A methionine on a small helix is the landmark of this site on human neural cell adhesion molecule 1 (140 kDa isoform), with strands and an acidic loop nearby. The binder is a 124-residue nanobody, numbered sequentially along its chain, as is the target. Every structure and binding effect described here comes from computation, not measurement.

Target sequence: GSSGSSGPSSPSIDQVEPYSSTAQVQFDEPEATGGVPILKYKAEWRAVGEEVWHSKWYDAKEASMEGIVTIVGLKPETTYAVRLAALNGKGLGEISAASEFKTQPVREPSAPKLEGSGPSSG

Starting design: QVKLEESGGGSVQTGGSLRLTCAASGRTDNVFIMGWFRQAPGKEREFVSGIYVEDGSTGYADSVKGRFTISRDNAKNTVDLQMNSLKPEDTAIYYCAARVRVLSGGRTRSVQYWGQGTQVTVSS

Folding the sequences together gives this model.
Amino acid sequence: GSSGSSGPSSPSIDQVEPYSSTAQVQFDEPEATGGVPILKYKAEWRAVGEEVWHSKWYDAKEASMEGIVTIVGLKPETTYAVRLAALNGKGLGEISAASEFKTQPVREPSAPKLEGSGPSSG
Amino acid sequence: QVKLEESGGGSVQTGGSLRLTCAASGRTDNVFIMGWFRQAPGKEREFVSGIYVEDGSTGYADSVKGRFTISRDNAKNTVDLQMNSLKPEDTAIYYCAARVRVLSGGRTRSVQYWGQGTQVTVSS
């Protein structure tokens, strides 16, 4: 067909910053939008040993401005896998490779005070 | 490489106003979003406001809508945050952020740059 695939290419997960019950997932936008604007991102996650993926939708404008999606309701000291897909007007696109991370203990350092008062990228 | 420098922070009483400015320098050709985040002690960083460079569309956190206005000067690669009707809960370090499209290995990626932050303190 003239327009190609049904949805965007996969986003790329750059880094996951875990806390005890949340994780901030830094991501790059899809390389190919599918020719129309991206509307939403879908994050899917599960703990190792679970069979069912939990999911949440994020508004693309907000997620793109932040460069981060935050997943919540996680158990401490638990290994999770997370993956992302983007949605445009033509449909849901390809899911990313999963990234694994482990949440912190309940006594985690509080959300970035001095260590995370700015970006950790540099 | 993009460098972001914030200015305009300071102390003000409740109901007062401040204007923050962020200047981007370096290789700014492909900046497509500029905006502001803030972080209060003991809290996670939160989005405040952003502006798309291409079409000027803006976004605001609910907690600041109607009080804060983001604007961009196309010629200077600066973004301003006008903060009116300030409240003690607006006290935080405010960080400028910019998202940049870069070519790497034949594909386009997004990279986020951060400023070092400027303190805003609102006293009762």

At the start, the binder's I33, F47 and Y52 gather around that methionine, target M65. In CDR3, R99 hydrogen-bonds to the backbone of target F27 and S64, while R101 and R107 form salt bridges with target E29 and E31. All changes are to the binder, each made on the best design so far, called the working design.

Here G50I, Y52I, T58L and S110A together lower predicted binding. In CDR2, Y52 rests against target K61 and M65, and G50 and T58 graze M65, while S110 in CDR3 brushes target D28 and E29. The variant has no reliable pose, so its contacts cannot show which change is responsible, and the starting design stays.

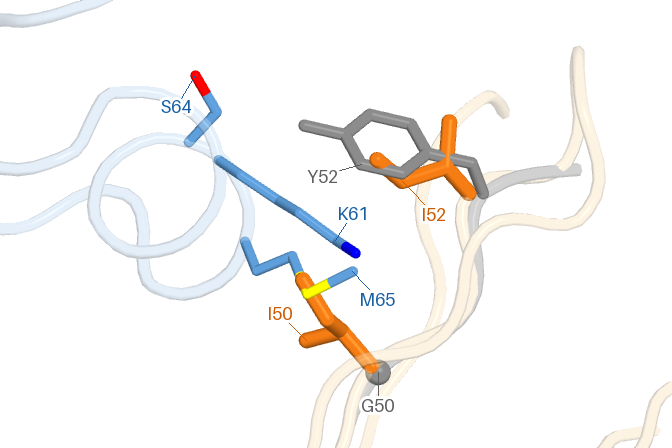
Y52I and G50I are laid onto the earlier pose, with old side chains gray, new ones orange, and target K61, S64 and M65 blue. Throughout, dashed lines are the polar contacts of just the one model drawn; only those that persist from model to model count as bonds in the text.

On a quick pass, R99Q with R109I seems to hurt predicted binding. R109 only skims target D28, whereas R99 bonds to the target backbone and lies against target G67. Shorter, neutral glutamine may fail to make those bonds, but the variant cannot be placed with confidence, and both changes are dropped.

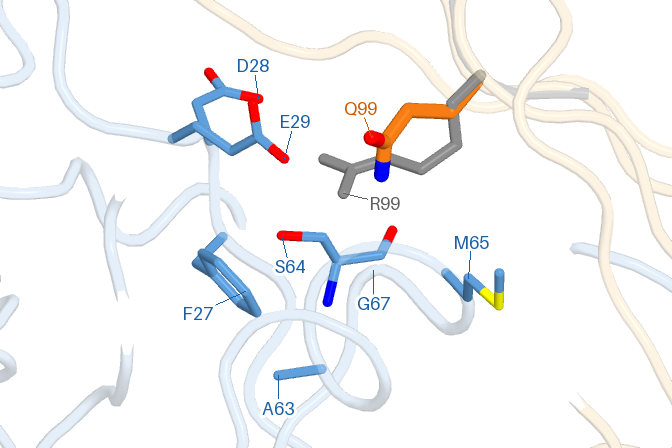
R99Q is laid onto the earlier pose among target F27, D28, E29, S64, M65 and G67.

Modeling suggests that, with I33N and T108R, the binder gains affinity. In CDR1, isoleucine's packing on target S64 and M65 gives way to asparagine's light touch on M65. R108 lies against target E31, which threonine hardly reaches, and its charge plausibly suits the acidic loop. The pose shifts: Y52 leaves target K61 and hydrogen-bonds to target E29 and the S64 backbone, and R99 gains a bond to the M65 backbone. Both changes enter the working design, their contributions unseparated.

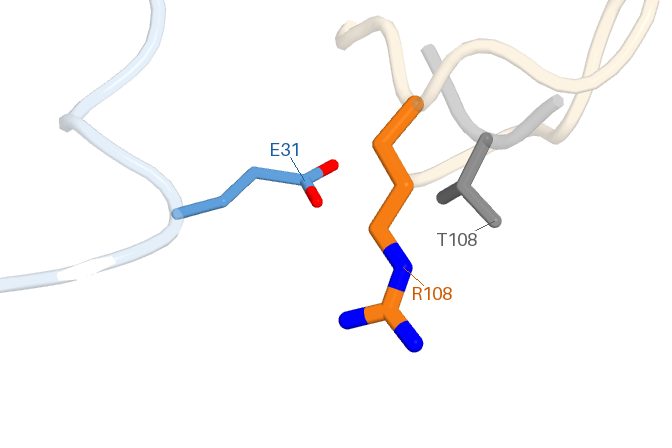
T108R is shown beside target E31, with the old binder laid onto the new pose.

The variant with Y52M, L103P, S110E and V111I is a better predicted binder than the working design. M52 gives up tyrosine's hydrogen bonds and fits against target S64 and M65. E110 loses serine's side-chain bonds to target D14 and D28 but keeps its backbone bond to D28, packs against that residue and bonds to the E29 backbone. P103 and I111 make no lasting contact. The contacts do not readily explain the gain, since E110 sits near like charges and the pose shifts, separating binder F37 from target I68, R45 from target E17 and R99 from the M65 backbone. All four changes carry forward.

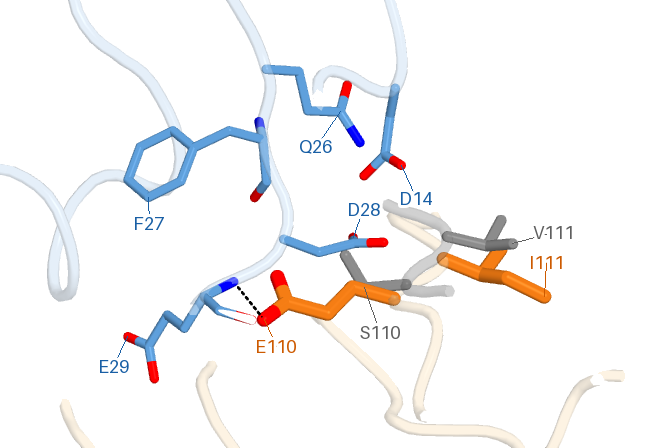
S110E and V111I are shown with target D14, Q26, F27, D28 and E29.

Here N33Y and R107V sharply lower predicted binding. In the working design, N33 now hydrogen-bonds to the backbone of target M65, and R107 to target S12. Tyrosine may crowd the helix, and valine has no side-chain donor, but without a dependable pose either could be the cause. Neither is kept.

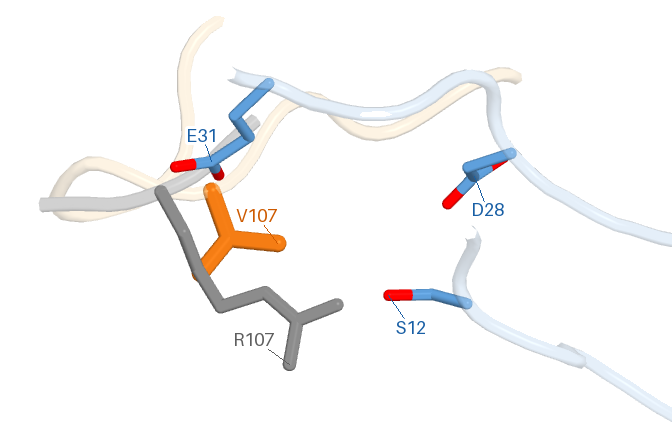
R107V is shown with target S12, D28 and E31.

At first pass, N30G, N33I, R108T and E110S seem to hurt predicted binding badly. I33 trades the bond to the target M65 backbone for packing, T108 loses touch with the acidic loop, and S110 only grazes target D28. Position 30 has no steady contact either way. The shifted pose also loses binder R45's backbone bond to target Y19 and M52's contact with target S64. Three of these changes restore starting residues, which suggests that at least one of their replacements matters. The working design stands.

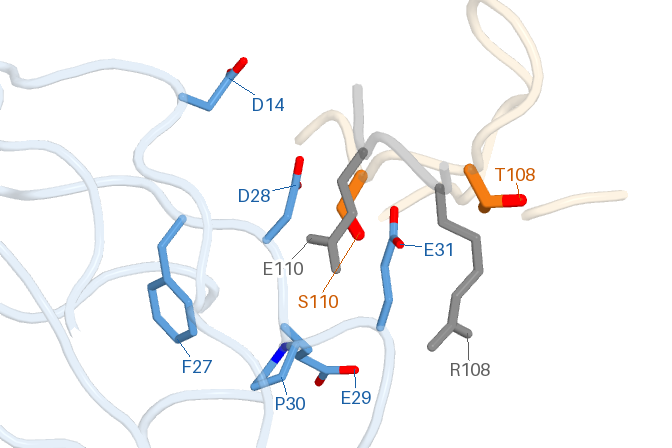
E110S and R108T are shown with target D14 and F27 through E31.

Modeling suggests that, with R108K, the binder retains its affinity. Arginine by now only brushes target D28, P30 and E31, and lysine similarly brushes D28 and E31. Either long, positive side chain appears adequate at this acidic edge, and R108 stays.

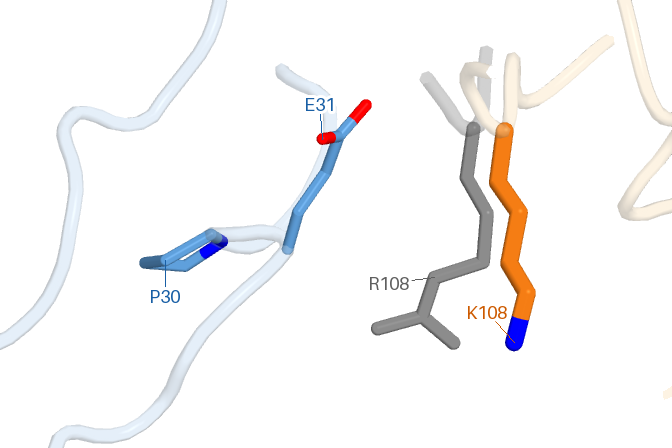
R108K is shown beside target P30 and E31.

The variant with R99Q, R101K, R107L and E110D is a far worse predicted binder than the working design. It alters R99's bond to the target S64 backbone, R101's salt bridge to target E29, R107's bond to target S12 and E110's fit against target D28. Even the changes that preserve charge shorten reach, but no credible pose emerges to apportion the loss. None is adopted.

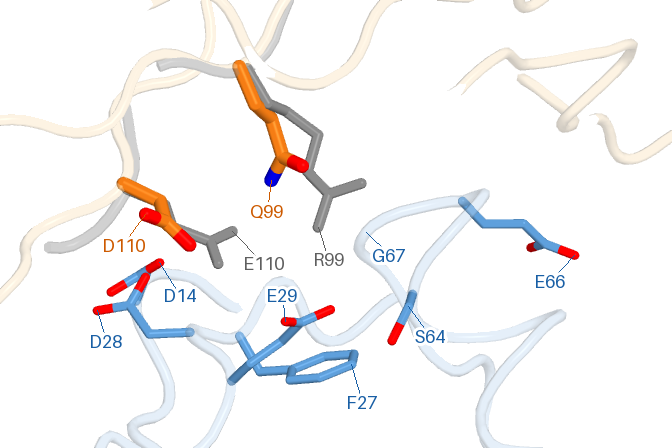
R99Q and E110D are laid onto the earlier pose near target D28, E29, S64 and G67.

Here S57R and R99K greatly lower computed binding. R57 bonds to the backbone of target K61 and packs against K61 and M65, where serine scarcely reaches M65. K99 still lies on target G67 but loses the S64 backbone bond. As the pose shifts, binder R107 meets target E31 and M52 leaves S64. The added contacts may not make up for losing arginine's broad, hydrogen-bonding tip at 99, though R57 could itself displace the binder. Both are discarded.

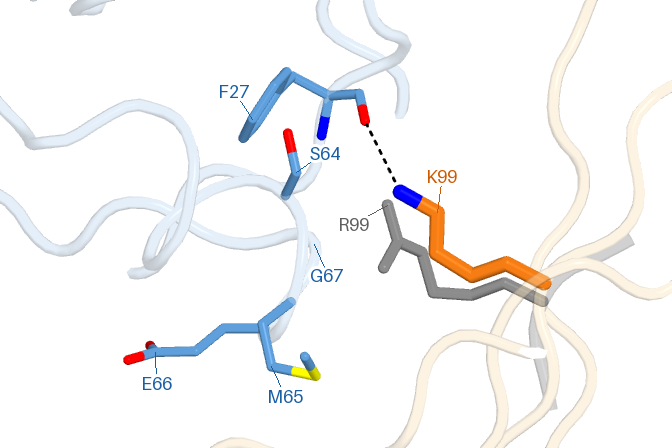
R99K is shown with target F27 and S64 through G67.

On a quick pass, Q112W seems to help predicted binding greatly. In CDR3, glutamine rests only on target Q26, while tryptophan spans Q26, G67 and I68. Its broad ring probably covers surface that glutamine leaves open, helped by the lack of a side chain on G67. Binder F37 regains target I68, R45 its salt bridge to target E17, and R99 its bond to the M65 backbone. In exchange, N33 and E110 lose their bonds to the target M65 and E29 backbones, and R99 comes off G67. W112 joins the working design.

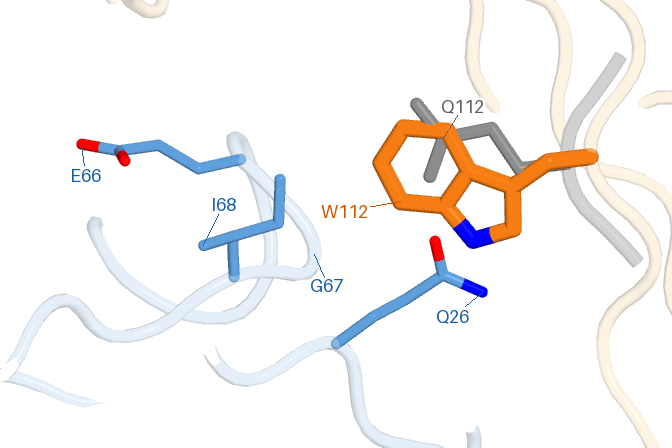
Q112W is shown with target Q26, E66, G67 and I68.

Modeling suggests that, with N33I alone, the binder loses much of its affinity. N33 now makes only glancing contact with target M65, and the variant has no trustworthy pose, so the contacts do not explain so large a loss. Isoleucine fits in the starting pose, but the present one may need something smaller or more polar beside the helix. N33 stays.

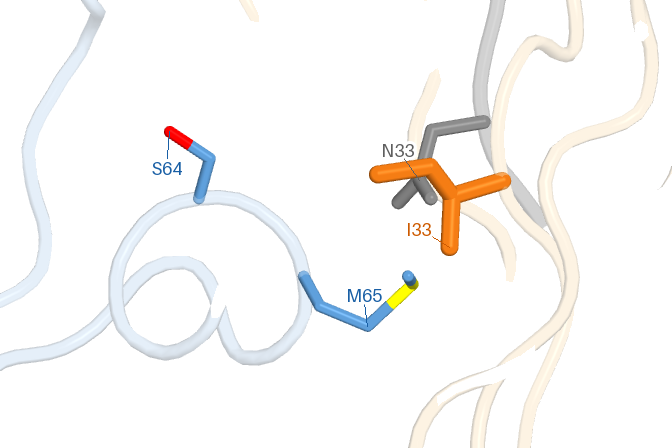
N33I is shown beside target S64 and M65.

The G50D and E110D variant is a far worse predicted binder than the working design. Aspartate at 50 adds bulk and charge where glycine just meets target M65. At 110 it keeps the negative charge near target D28 and E29 while shortening the chain that lies against D28. Either could explain why no settled pose appears, and neither is kept.

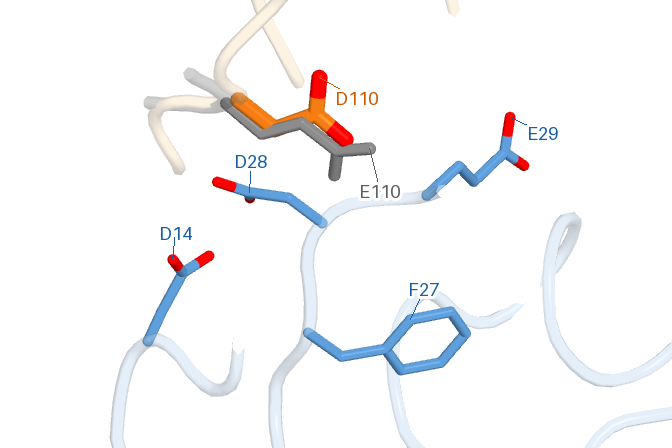
E110D is laid onto the earlier pose with target D14, F27, D28 and E29.

Here R99A steeply lowers predicted binding. Arginine hydrogen-bonds to the backbone of target S64 and M65, and a methyl group cannot replace those bonds. The variant finds no convincing pose, suggesting that R99 anchors CDR3 to carbonyls at the end of the helix. Arginine is retained.

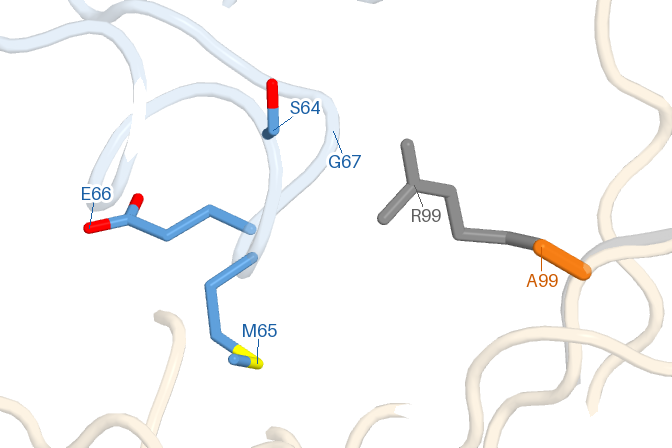
R99A is laid onto the earlier pose beside target S64 through G67.

At first pass, N33I, I51W, T58W and W112N seem to hurt predicted binding severely. The ring covering target Q26, G67 and I68 is removed, and large rings arrive at CDR2 positions that only skirt target M65. The pose is uncertain, and N33I is very costly alone, so little can be concluded about the new tryptophans. The set is dropped.

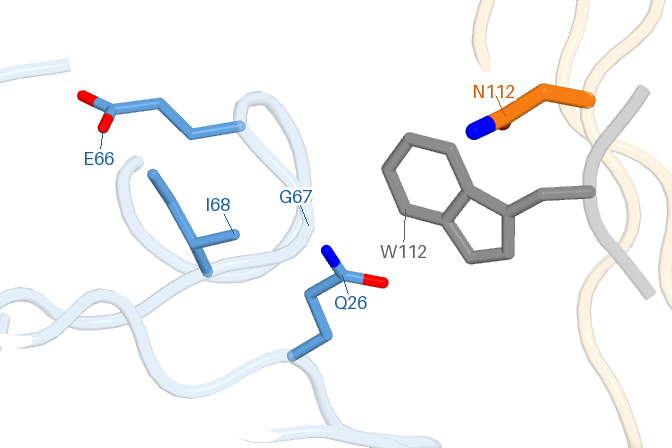
W112N is shown with target Q26, E66, G67 and I68.

Modeling suggests that, with W112K, the binder loses affinity. Lysine bonds to the backbone of target E66 but gives up the packing across Q26, G67 and I68, and the shifted pose costs R99 its bond to the target M65 backbone. This patch appears to reward coverage more than a new hydrogen bond, so W112 remains.

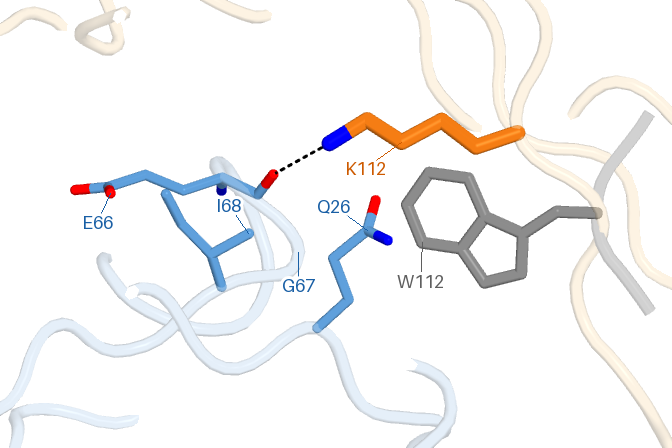
W112K is shown with target Q26, E66, G67 and I68.

The G50T and T58S variant is a far worse predicted binder than the working design. Both original residues lightly touch target M65, and the variant cannot be reliably placed. Every variant that replaces G50 fares worse, hinting that there is little room for a side chain, although none changes it alone. Neither change is kept.

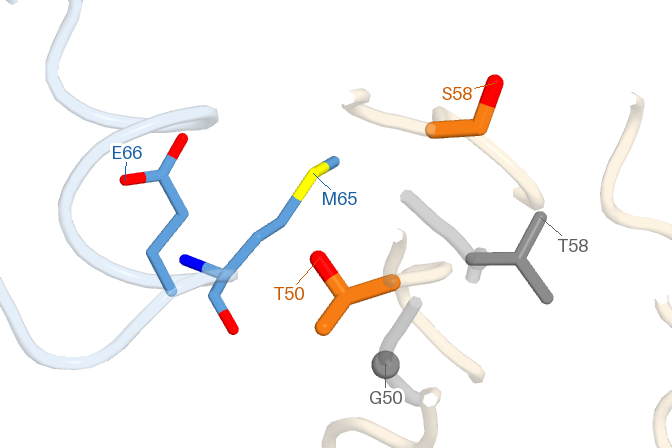
G50T and T58S are shown beside target M65 and E66.

The best design overall is the one produced by Q112W, which also carries I33N, Y52M, L103P, T108R, S110E and V111I. It is predicted to bind far better than the start, and its interface is modeled with confidence.

Final design: QVKLEESGGGSVQTGGSLRLTCAASGRTDNVFNMGWFRQAPGKEREFVSGIMVEDGSTGYADSVKGRFTISRDNAKNTVDLQMNSLKPEDTAIYYCAARVRVPSGGRRREIWYWGQGTQVTVSS

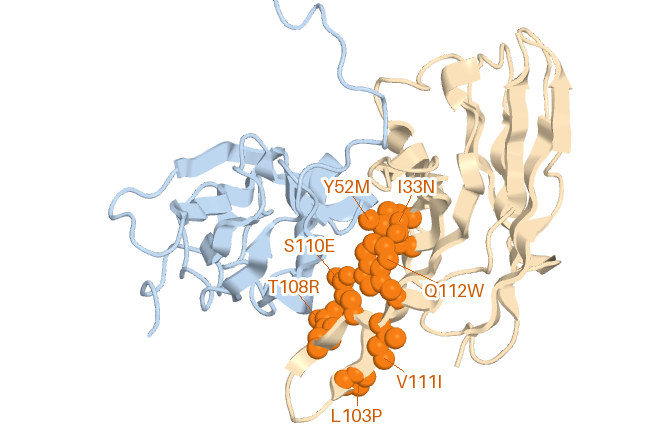
The final complex shows the target in pale blue and the binder in pale orange, with side chains that differ from the start as orange spheres.

The predictions favor a binder with a broad aromatic ring at 112 over target Q26, G67 and I68, arginine at 99 bonding to the target S64 and M65 backbone, and asparagine at 33 beside the helix. Single changes support each of these, and indicate that arginine or lysine serves at 108. Flexible M52 against target M65, glycine at 50 and glutamate at 110 against target D28 have support only from combined changes. The modeled interface also uses binder R101 and R45 to pair with target E29 and E17, framework F37 and F47 to cover target I68, M65 and E66, and binder E44 to meet target Y19 and T22, none tested alone. The predictions argue against shortening R99, putting a hydrophobic residue at 33 or a polar one at 112, and, less certainly, against filling position 50 or shortening E110.